A binder for this site on a helix-turn-helix protein from Bacillota faces mixed chemistry: acidic side chains, lysines, tyrosines and exposed backbone are spread over helices and loops. Covering the polar groups strips away their water, so an antibody must offer suitable partners while also fitting the nonpolar surface between them.

Target sequence: MNKNYIQIIRELREDNDYTQQQIAEKLGTSQTMYARYERGASELPIRHLIALSKLYGVSTDYILGLSKSK

Starting antibody Fv: VH: QVQLQQSGAEVKKPGESLKISCKGSGYTFTKYAIGWVRQMPGKGLEWMGIIFPDDSDTRYSPSFQGQVTISADKSISTAYMQWSSLKASDTAMYYCARAKYRRIEGGFLFFSNKNLIWGQGTMVTVSS VL: DIQMTQSPSTLSASVGDRVTITCRASQSVGANVAWYQQKPGKAPKLLIYQADFLQSGVPSRFSGSESGTEFTLTISSLQPDDFATYYCQQFYDLPLTFGQGTKLEIK

The predicted pose of the binder on its target:
Amino acid sequence: MNKNYIQIIRELREDNDYTQQQIAEKLGTSQTMYARYERGASELPIRHLIALSKLYGVSTDYILGLSKSK
Amino acid sequence: QVQLQQSGAEVKKPGESLKISCKGSGYTFTKYAIGWVRQMPGKGLEWMGIIFPDDSDTRYSPSFQGQVTISADKSISTAYMQWSSLKASDTAMYYCARAKYRRIEGGFLFFSNKNLIWGQGTMVTVSS
Amino acid sequence: DIQMTQSPSTLSASVGDRVTITCRASQSVGANVAWYQQKPGKAPKLLIYQADFLQSGVPSRFSGSESGTEFTLTISSLQPDDFATYYCQQFYDLPLTFGQGTKLEIK
């Protein structure tokens, strides 16, 4: 199966040793809401996609699974 | 209990060879990269290169390419740096450091900078 | 290669002072910057990871921040134990370059 953004944002968080709470704080949201993004219970808003791109230093296309280059 | 134990201080003459070691313990050696850092007396930290012990992939800073050889023996959880012919300018403290990483497609890497582990350093003195 | 330009090279300060050390990356590195303290004859000690997270066991007077490609280490109230040399390092791409270092001296 091809990766989707849910798998990619989880991998990025784990690669950088962040907890979900730490990412939620960076995004200005709750840990509960961020956990919903990672399990697909809530769709990731575009503003948070942009924030994660800046935080991890990767393109939005990488996060979205549209590019294999970071 | 995670630690990197480096080999003892070395006093050498120009032209001699040297191999120093960095032994990892308390973790799965092949899951982490080992980087090497030089610090000349009174100077800053310089990143020299890195080895990925699982497949022996080795990458060097351009400044050190061809100047040293980095290697590892994963059967004994040990990384090495070696010189075939030492120069006085090789006098420095040498550190190894462990970093978590993940490979992604396109030859790119992610590195973690949390919970970095450094060896204690190996002083190498090269003088006539 | 990504250059990390660290300033100042030397900083003189008194116990109790607030001090700030800066690193600028030559390109975007995201938050992939660590800060270290080094004392003579010792390996560097990790203070801050991912630009602004405090490493376990590091006193809370140390903090990090970022704005774009500029990264800042702050010591809010300098203690005698803080006189040391400080380095930044980027972890975005190989080579994993360091800043030139800042020697923090007692005034």

All structures and binding changes described here are computational predictions, not experimental observations. Antibody residues carry H: for the heavy chain or L: for the light, numbered sequentially along each, and target residues have no prefix. Each design is made from the incumbent, the best design so far, and compared with it.

What happens when H:N115→E puts an acid in CDR-H3? Predicted affinity falls sharply. The asparagine has no stable contact with the target, and the variant cannot be placed reliably, so contacts do not explain the loss.

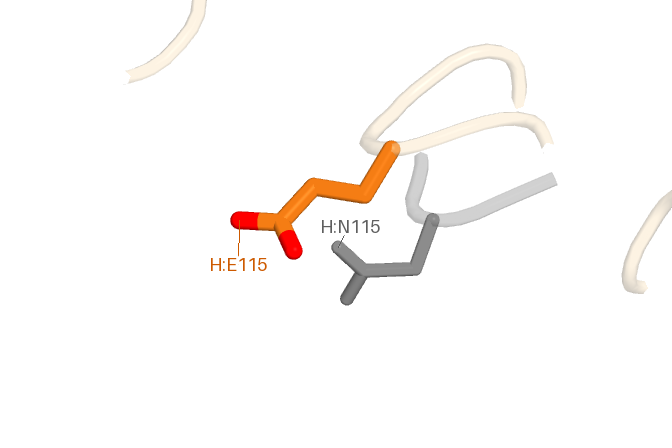
H:N115→E has no target residue near enough to draw; in the close-ups, old side chains are gray, new ones orange and target residues blue. Throughout, dashed lines are the polar contacts of just the one model drawn; a bond that most other predictions lack is treated as absent in the text.

How does H:R102→K in CDR-H3 fare with L:Y49→S in the framework? The pair brings a large fall in predicted affinity. In the incumbent, the arginine forms salt bridges with E11 and D15, and the tyrosine hydrogen-bonds to Q22. The new arrangement is uncertain, but lysine lacks arginine's broad hydrogen-bonding head, and serine may be too short to reach Q22.

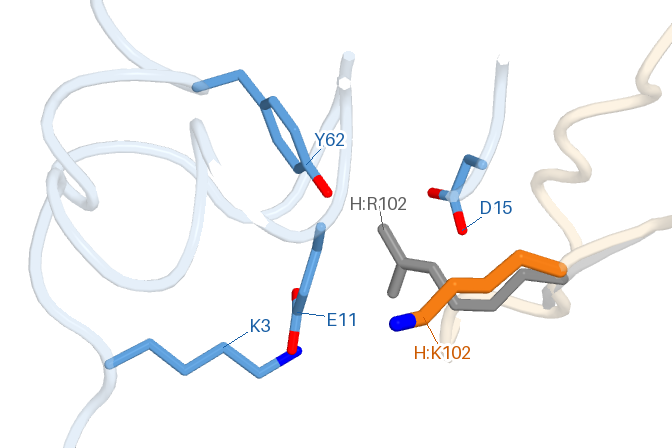
H:R102→K is overlaid on the earlier design's pose, beside K3, E11, D15 and Y62.

What if H:R102→N accompanies L:D52→S in CDR-L2? Predicted affinity again falls steeply. Neutral side chains cannot keep the arginine's salt bridges to E11 and D15 or the aspartate's to K26. That is a plausible cost, though no dependable structure shows it.

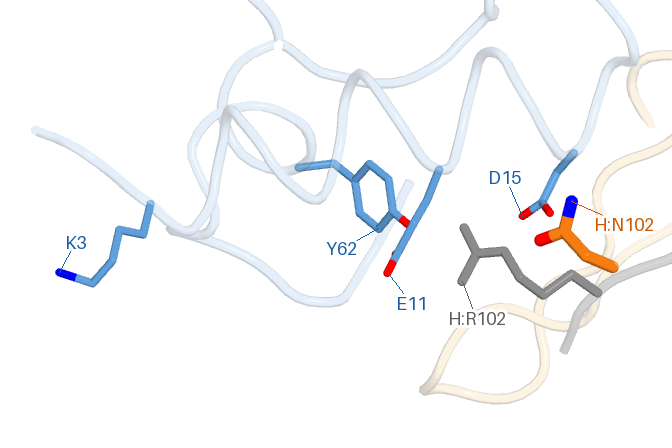
H:R102→N is shown with K3, E11, D15 and Y62.

What comes of H:F110→Y in CDR-H3 with L:A31→Q in CDR-L1? Predicted affinity falls, and the starting design remains the incumbent. The phenylalanine nestles among L12, D15, V58, Y62 and K70, while the alanine makes a backbone hydrogen bond with L55. A buried hydroxyl or a bulkier glutamine might disturb this fit, but the variant's placement is unresolved.

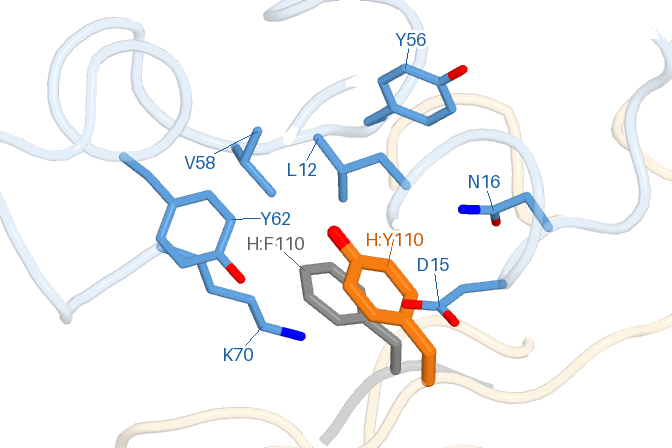
H:F110→Y appears among target residues including L12, D15, V58, Y62 and K70.

What does removing a CDR-H3 side chain through H:S112→G do? Predicted affinity rises sharply, making this design the incumbent. The serine's hydrogen bond to D17 disappears and the antibody shifts on the target. H:K100 moves its salt bridge from D17 to D15, and H:E105 gains a backbone hydrogen bond with K68. Glycine makes no lasting contact itself, so its flexibility may let the loop settle more favorably.

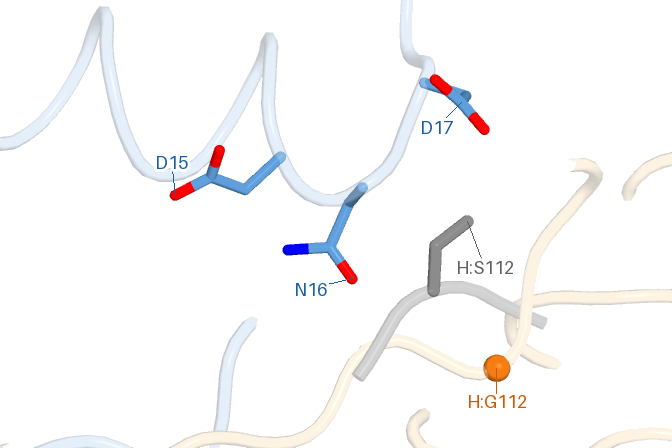
H:S112→G is shown near D15, N16 and D17.

On this background, how does H:N115→E fare with L:Q50→N in CDR-L2? Predicted affinity rises, and both replacements are carried forward. The shorter amide at L:50 still rests against Y18 and adds a hydrogen bond to the backbone of N16. H:E115 trades a hydrogen bond with D17 for packing that brings like charges close, while H:K100 switches its salt bridge back to D17, perhaps easing the repulsion. This design alone cannot divide the credit.

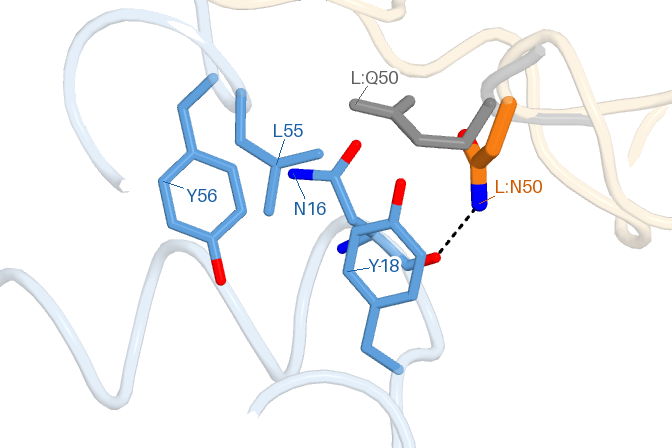
L:Q50→N is drawn with N16, Y18, L55 and Y56.

What follows from changing each light-chain CDR, with L:G30→L, L:F53→Y and L:Y92→T? The result is a steep fall in predicted affinity. Leucine adds packing against K54 and G57, and L:Y53 keeps the old ring's neighbors, Y18, Q22 and K26. Threonine retains a backbone bond to K70 but loses the tyrosine's packing there and its hold on G57. L:A31 also loses its backbone bond with L55. These losses may outweigh the added packing.

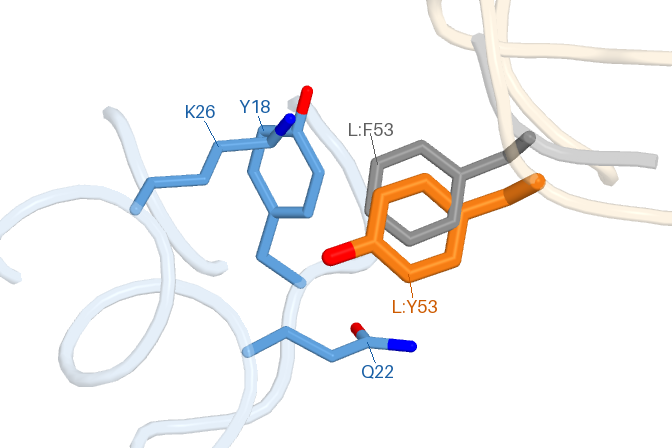
L:F53→Y is shown beside Y18, Q22 and K26.

How does a ring suit CDR-L2, in L:N50→H? Predicted affinity falls. Histidine hydrogen-bonds to N16 and Y18 and lies against Y18 and L55, but lacks asparagine's bond to the N16 backbone. The contacts give no clear cause, although the larger ring may be harder to accommodate.

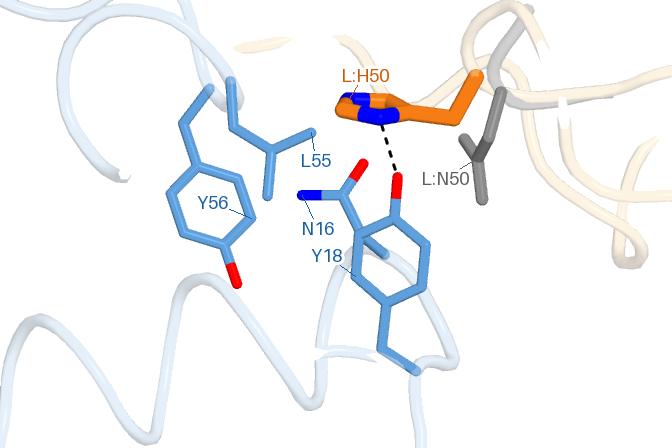
L:N50→H appears with N16, Y18, L55 and Y56.

What is the effect of H:I104→V and H:G106→D in CDR-H3, together with L:N32→L in CDR-L1? Predicted affinity rises, and all three enter the incumbent. Valine preserves the packing against Y62 and K70. The other positions previously had no stable contact: now aspartate touches S69 and hydrogen-bonds to the K70 backbone, while leucine covers Y56 and G57. The extra contact probably helps, though no replacement is tested alone.

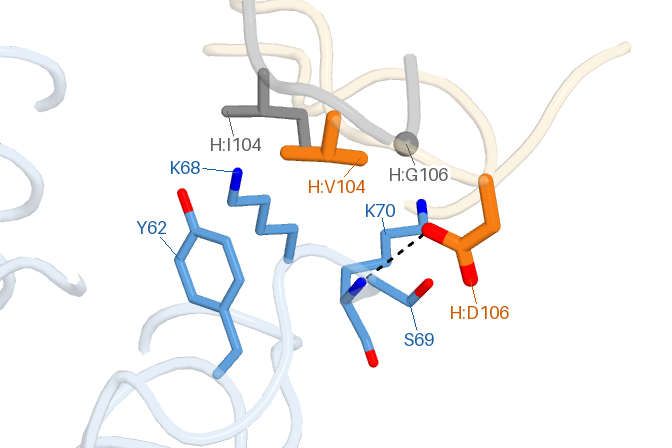
H:I104→V and H:G106→D are shown with Y62, K68, S69 and K70.

What does L:D52→S do by itself? Predicted affinity holds about level, and the incumbent stays. The salt bridge to K26 becomes a hydrogen bond, which seems an adequate substitute. This points toward H:R102→N as the cause of the earlier pair's loss, though the background has since changed.

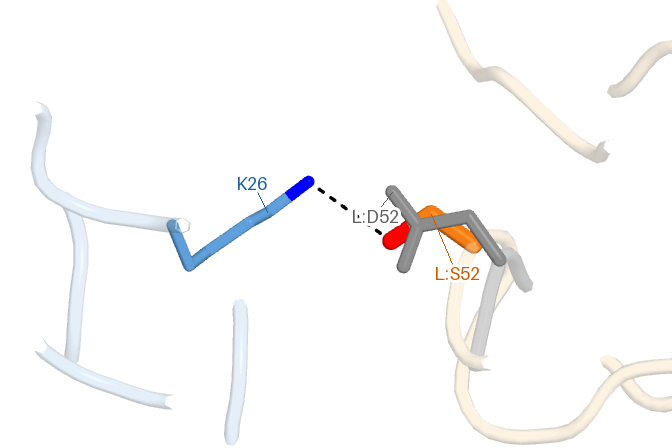
L:D52→S is drawn next to K26.

How do H:R102→M and H:E105→D in CDR-H3 combine with L:A31→F? Predicted affinity falls a long way, and no trustworthy complex emerges. Methionine cannot keep the salt bridge to D15, aspartate shortens a residue that engages K68 and S69, and phenylalanine may crowd the alanine's close approach to K54 and L55. Any of these could contribute.

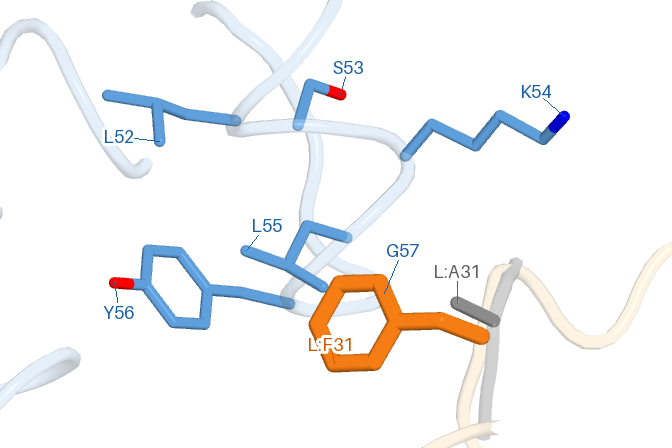
L:A31→F is overlaid on the earlier design's pose, along the target stretch from L52 to G57.

What about H:F108→Y and H:F111→I, both in CDR-H3? There is little change in predicted affinity, and neither is kept. H:108 bonds to K70 through its backbone, which tyrosine can do as well. Isoleucine takes over the ring's packing against D15 and N16, suggesting that H:111 need not be aromatic.

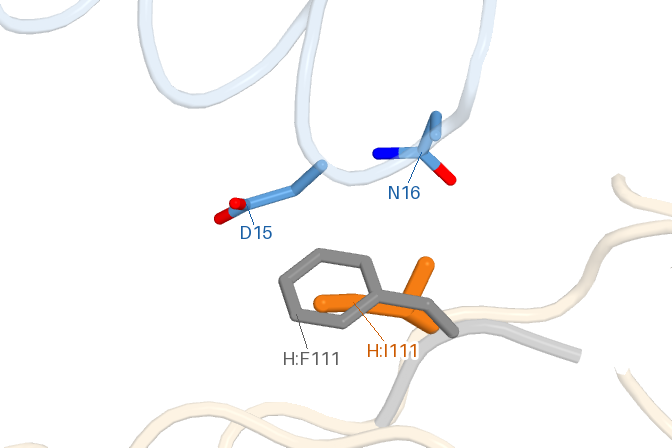
H:F111→I is shown against D15 and N16.

What happens when H:N113→D turns a CDR-H3 amide into an acid? Predicted affinity falls. Asparagine hydrogen-bonds to D17 and to the backbone of D15 and N16. Aspartate has a similar shape but no side-chain donor, so it loses those bonds and sets a negative charge beside D17, which likely explains the result.

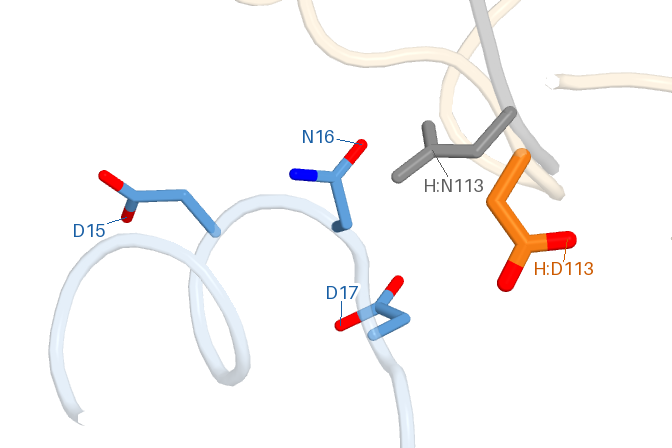
H:N113→D appears with D15, N16 and D17.

How do H:F111→I and L:D52→S behave together? Predicted affinity is essentially unchanged, so the incumbent stands. Isoleucine again rests on D15 and N16, and serine again bonds to K26. Elsewhere, H:K114 gains a salt bridge to D17 as H:K100 loses its bridge to D15.

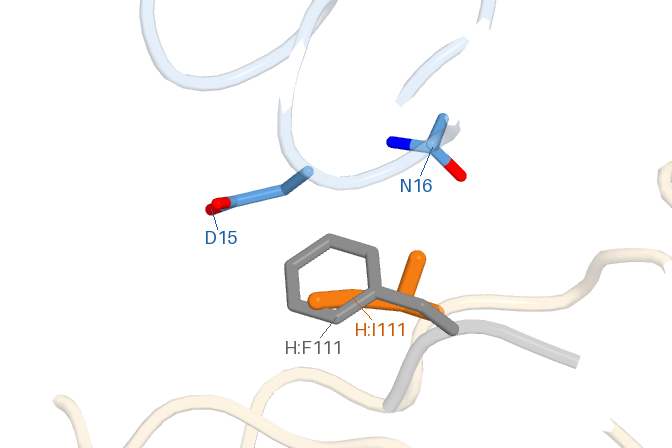
H:F111→I is drawn beside D15 and N16.

What if L:D52→S comes with H:D54→G in CDR-H2 and L:F91→L in CDR-L3? Predicted affinity stays about where it is, and none is adopted. Serine supplies its hydrogen bond to K26, while the other positions make no persistent contact before or after.

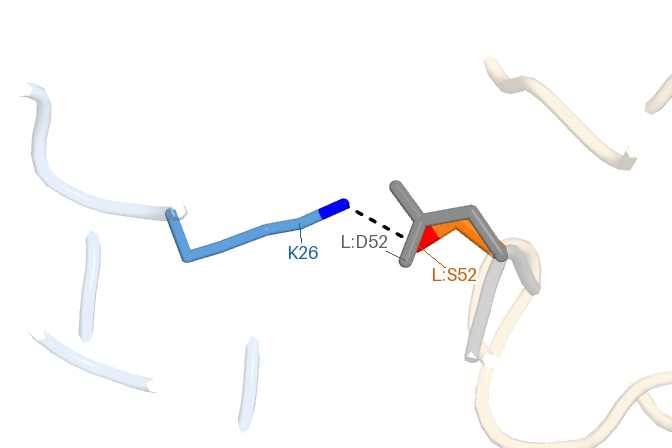
L:D52→S is shown with K26.

What does extra bulk near the base of CDR-H3 do, in H:A99→V? Predicted affinity hardly moves, and alanine stays. Neither side chain engages the target consistently, which fits the lack of effect.

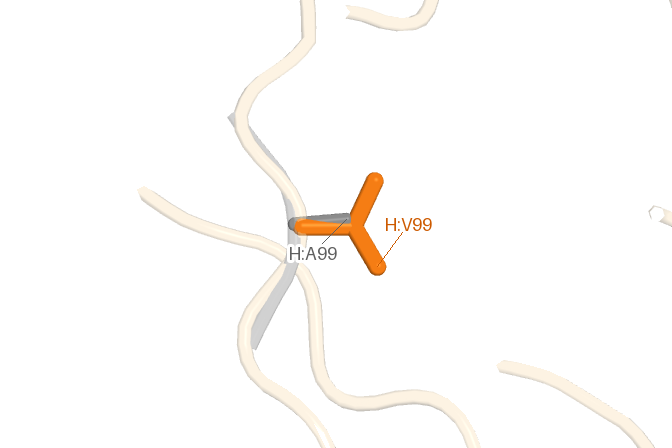
H:A99→V is shown with no target residue close enough to draw.

What comes of restoring glutamine through L:N50→Q? Predicted affinity falls. Both amides hydrogen-bond to N16 and Y18 and lie against Y18, so these contacts do not explain the difference. Taken with the histidine result, it suggests that the smaller asparagine fits this space more comfortably.

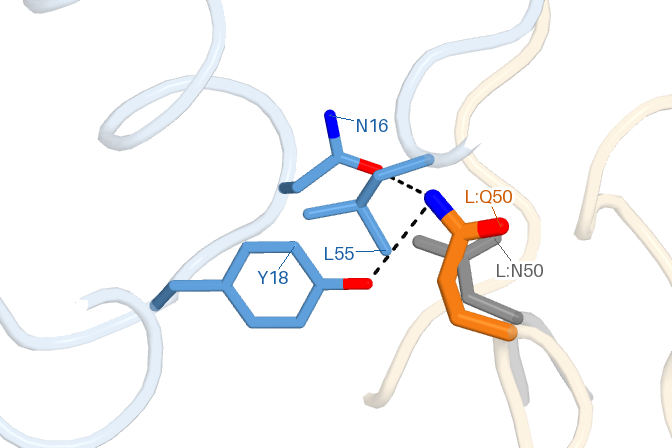
L:N50→Q appears with N16, Y18 and L55.

The best design overall carries H:I104→V, H:G106→D, H:S112→G, H:N115→E, L:N32→L and L:Q50→N. Its predicted affinity is far above that of the start, and its interface is modelled with confidence.

Final sequence: VH: QVQLQQSGAEVKKPGESLKISCKGSGYTFTKYAIGWVRQMPGKGLEWMGIIFPDDSDTRYSPSFQGQVTISADKSISTAYMQWSSLKASDTAMYYCARAKYRRVEDGFLFFGNKELIWGQGTMVTVSS VL: DIQMTQSPSTLSASVGDRVTITCRASQSVGALVAWYQQKPGKAPKLLIYNADFLQSGVPSRFSGSESGTEFTLTISSLQPDDFATYYCQQFYDLPLTFGQGTKLEIK

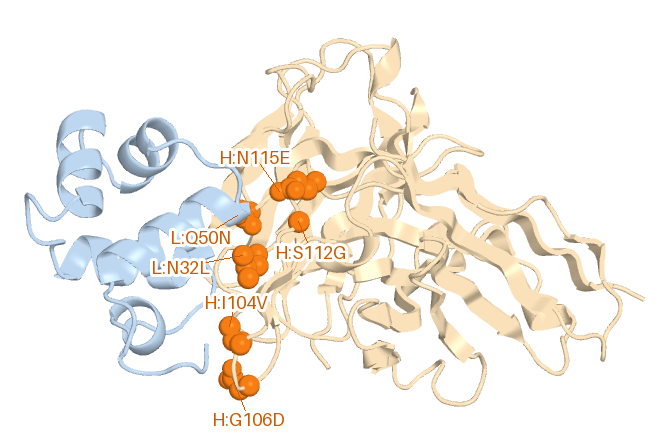
The whole final complex shows the target in pale blue and the binder in pale orange, with side chains that differ from the start as orange spheres.

Against this target, the predictions favor a CDR-H3 that meets the acidic stretch from D15 to D17 with positive charges and hydrogen-bond donors: H:K100 and H:R102 toward D15, and an amide at H:113. They also favor glycine over serine at H:112, the clearest single gain. The same loop holds the target's far end through nonpolar H:V104 and H:L109 against Y62 and K70, and through hydrogen bonds from H:E105 and H:D106 to the stretch from K68 to K70.

On the light chain, the predictions favor compact asparagine at L:50, beside N16 and Y18. The preferred design also has aromatic L:F53 against Y18, L:Y92 against G57, small L:A31 near K54 and L55, and nonpolar L:L32 over Y56, although these positions are only changed in groups. L:52 accepts aspartate or serine, and H:111 phenylalanine or isoleucine.

The predictions disfavor an acid at H:113 and glutamine or histidine at L:50. Every design that replaces H:R102, enlarges L:A31 or removes the ring of L:Y92 also loses predicted affinity, always with other replacements present. Glutamate at H:115 calls for caution, since it is strongly disfavored alone in the starting design yet belongs to a favored pair once H:G112 is in place.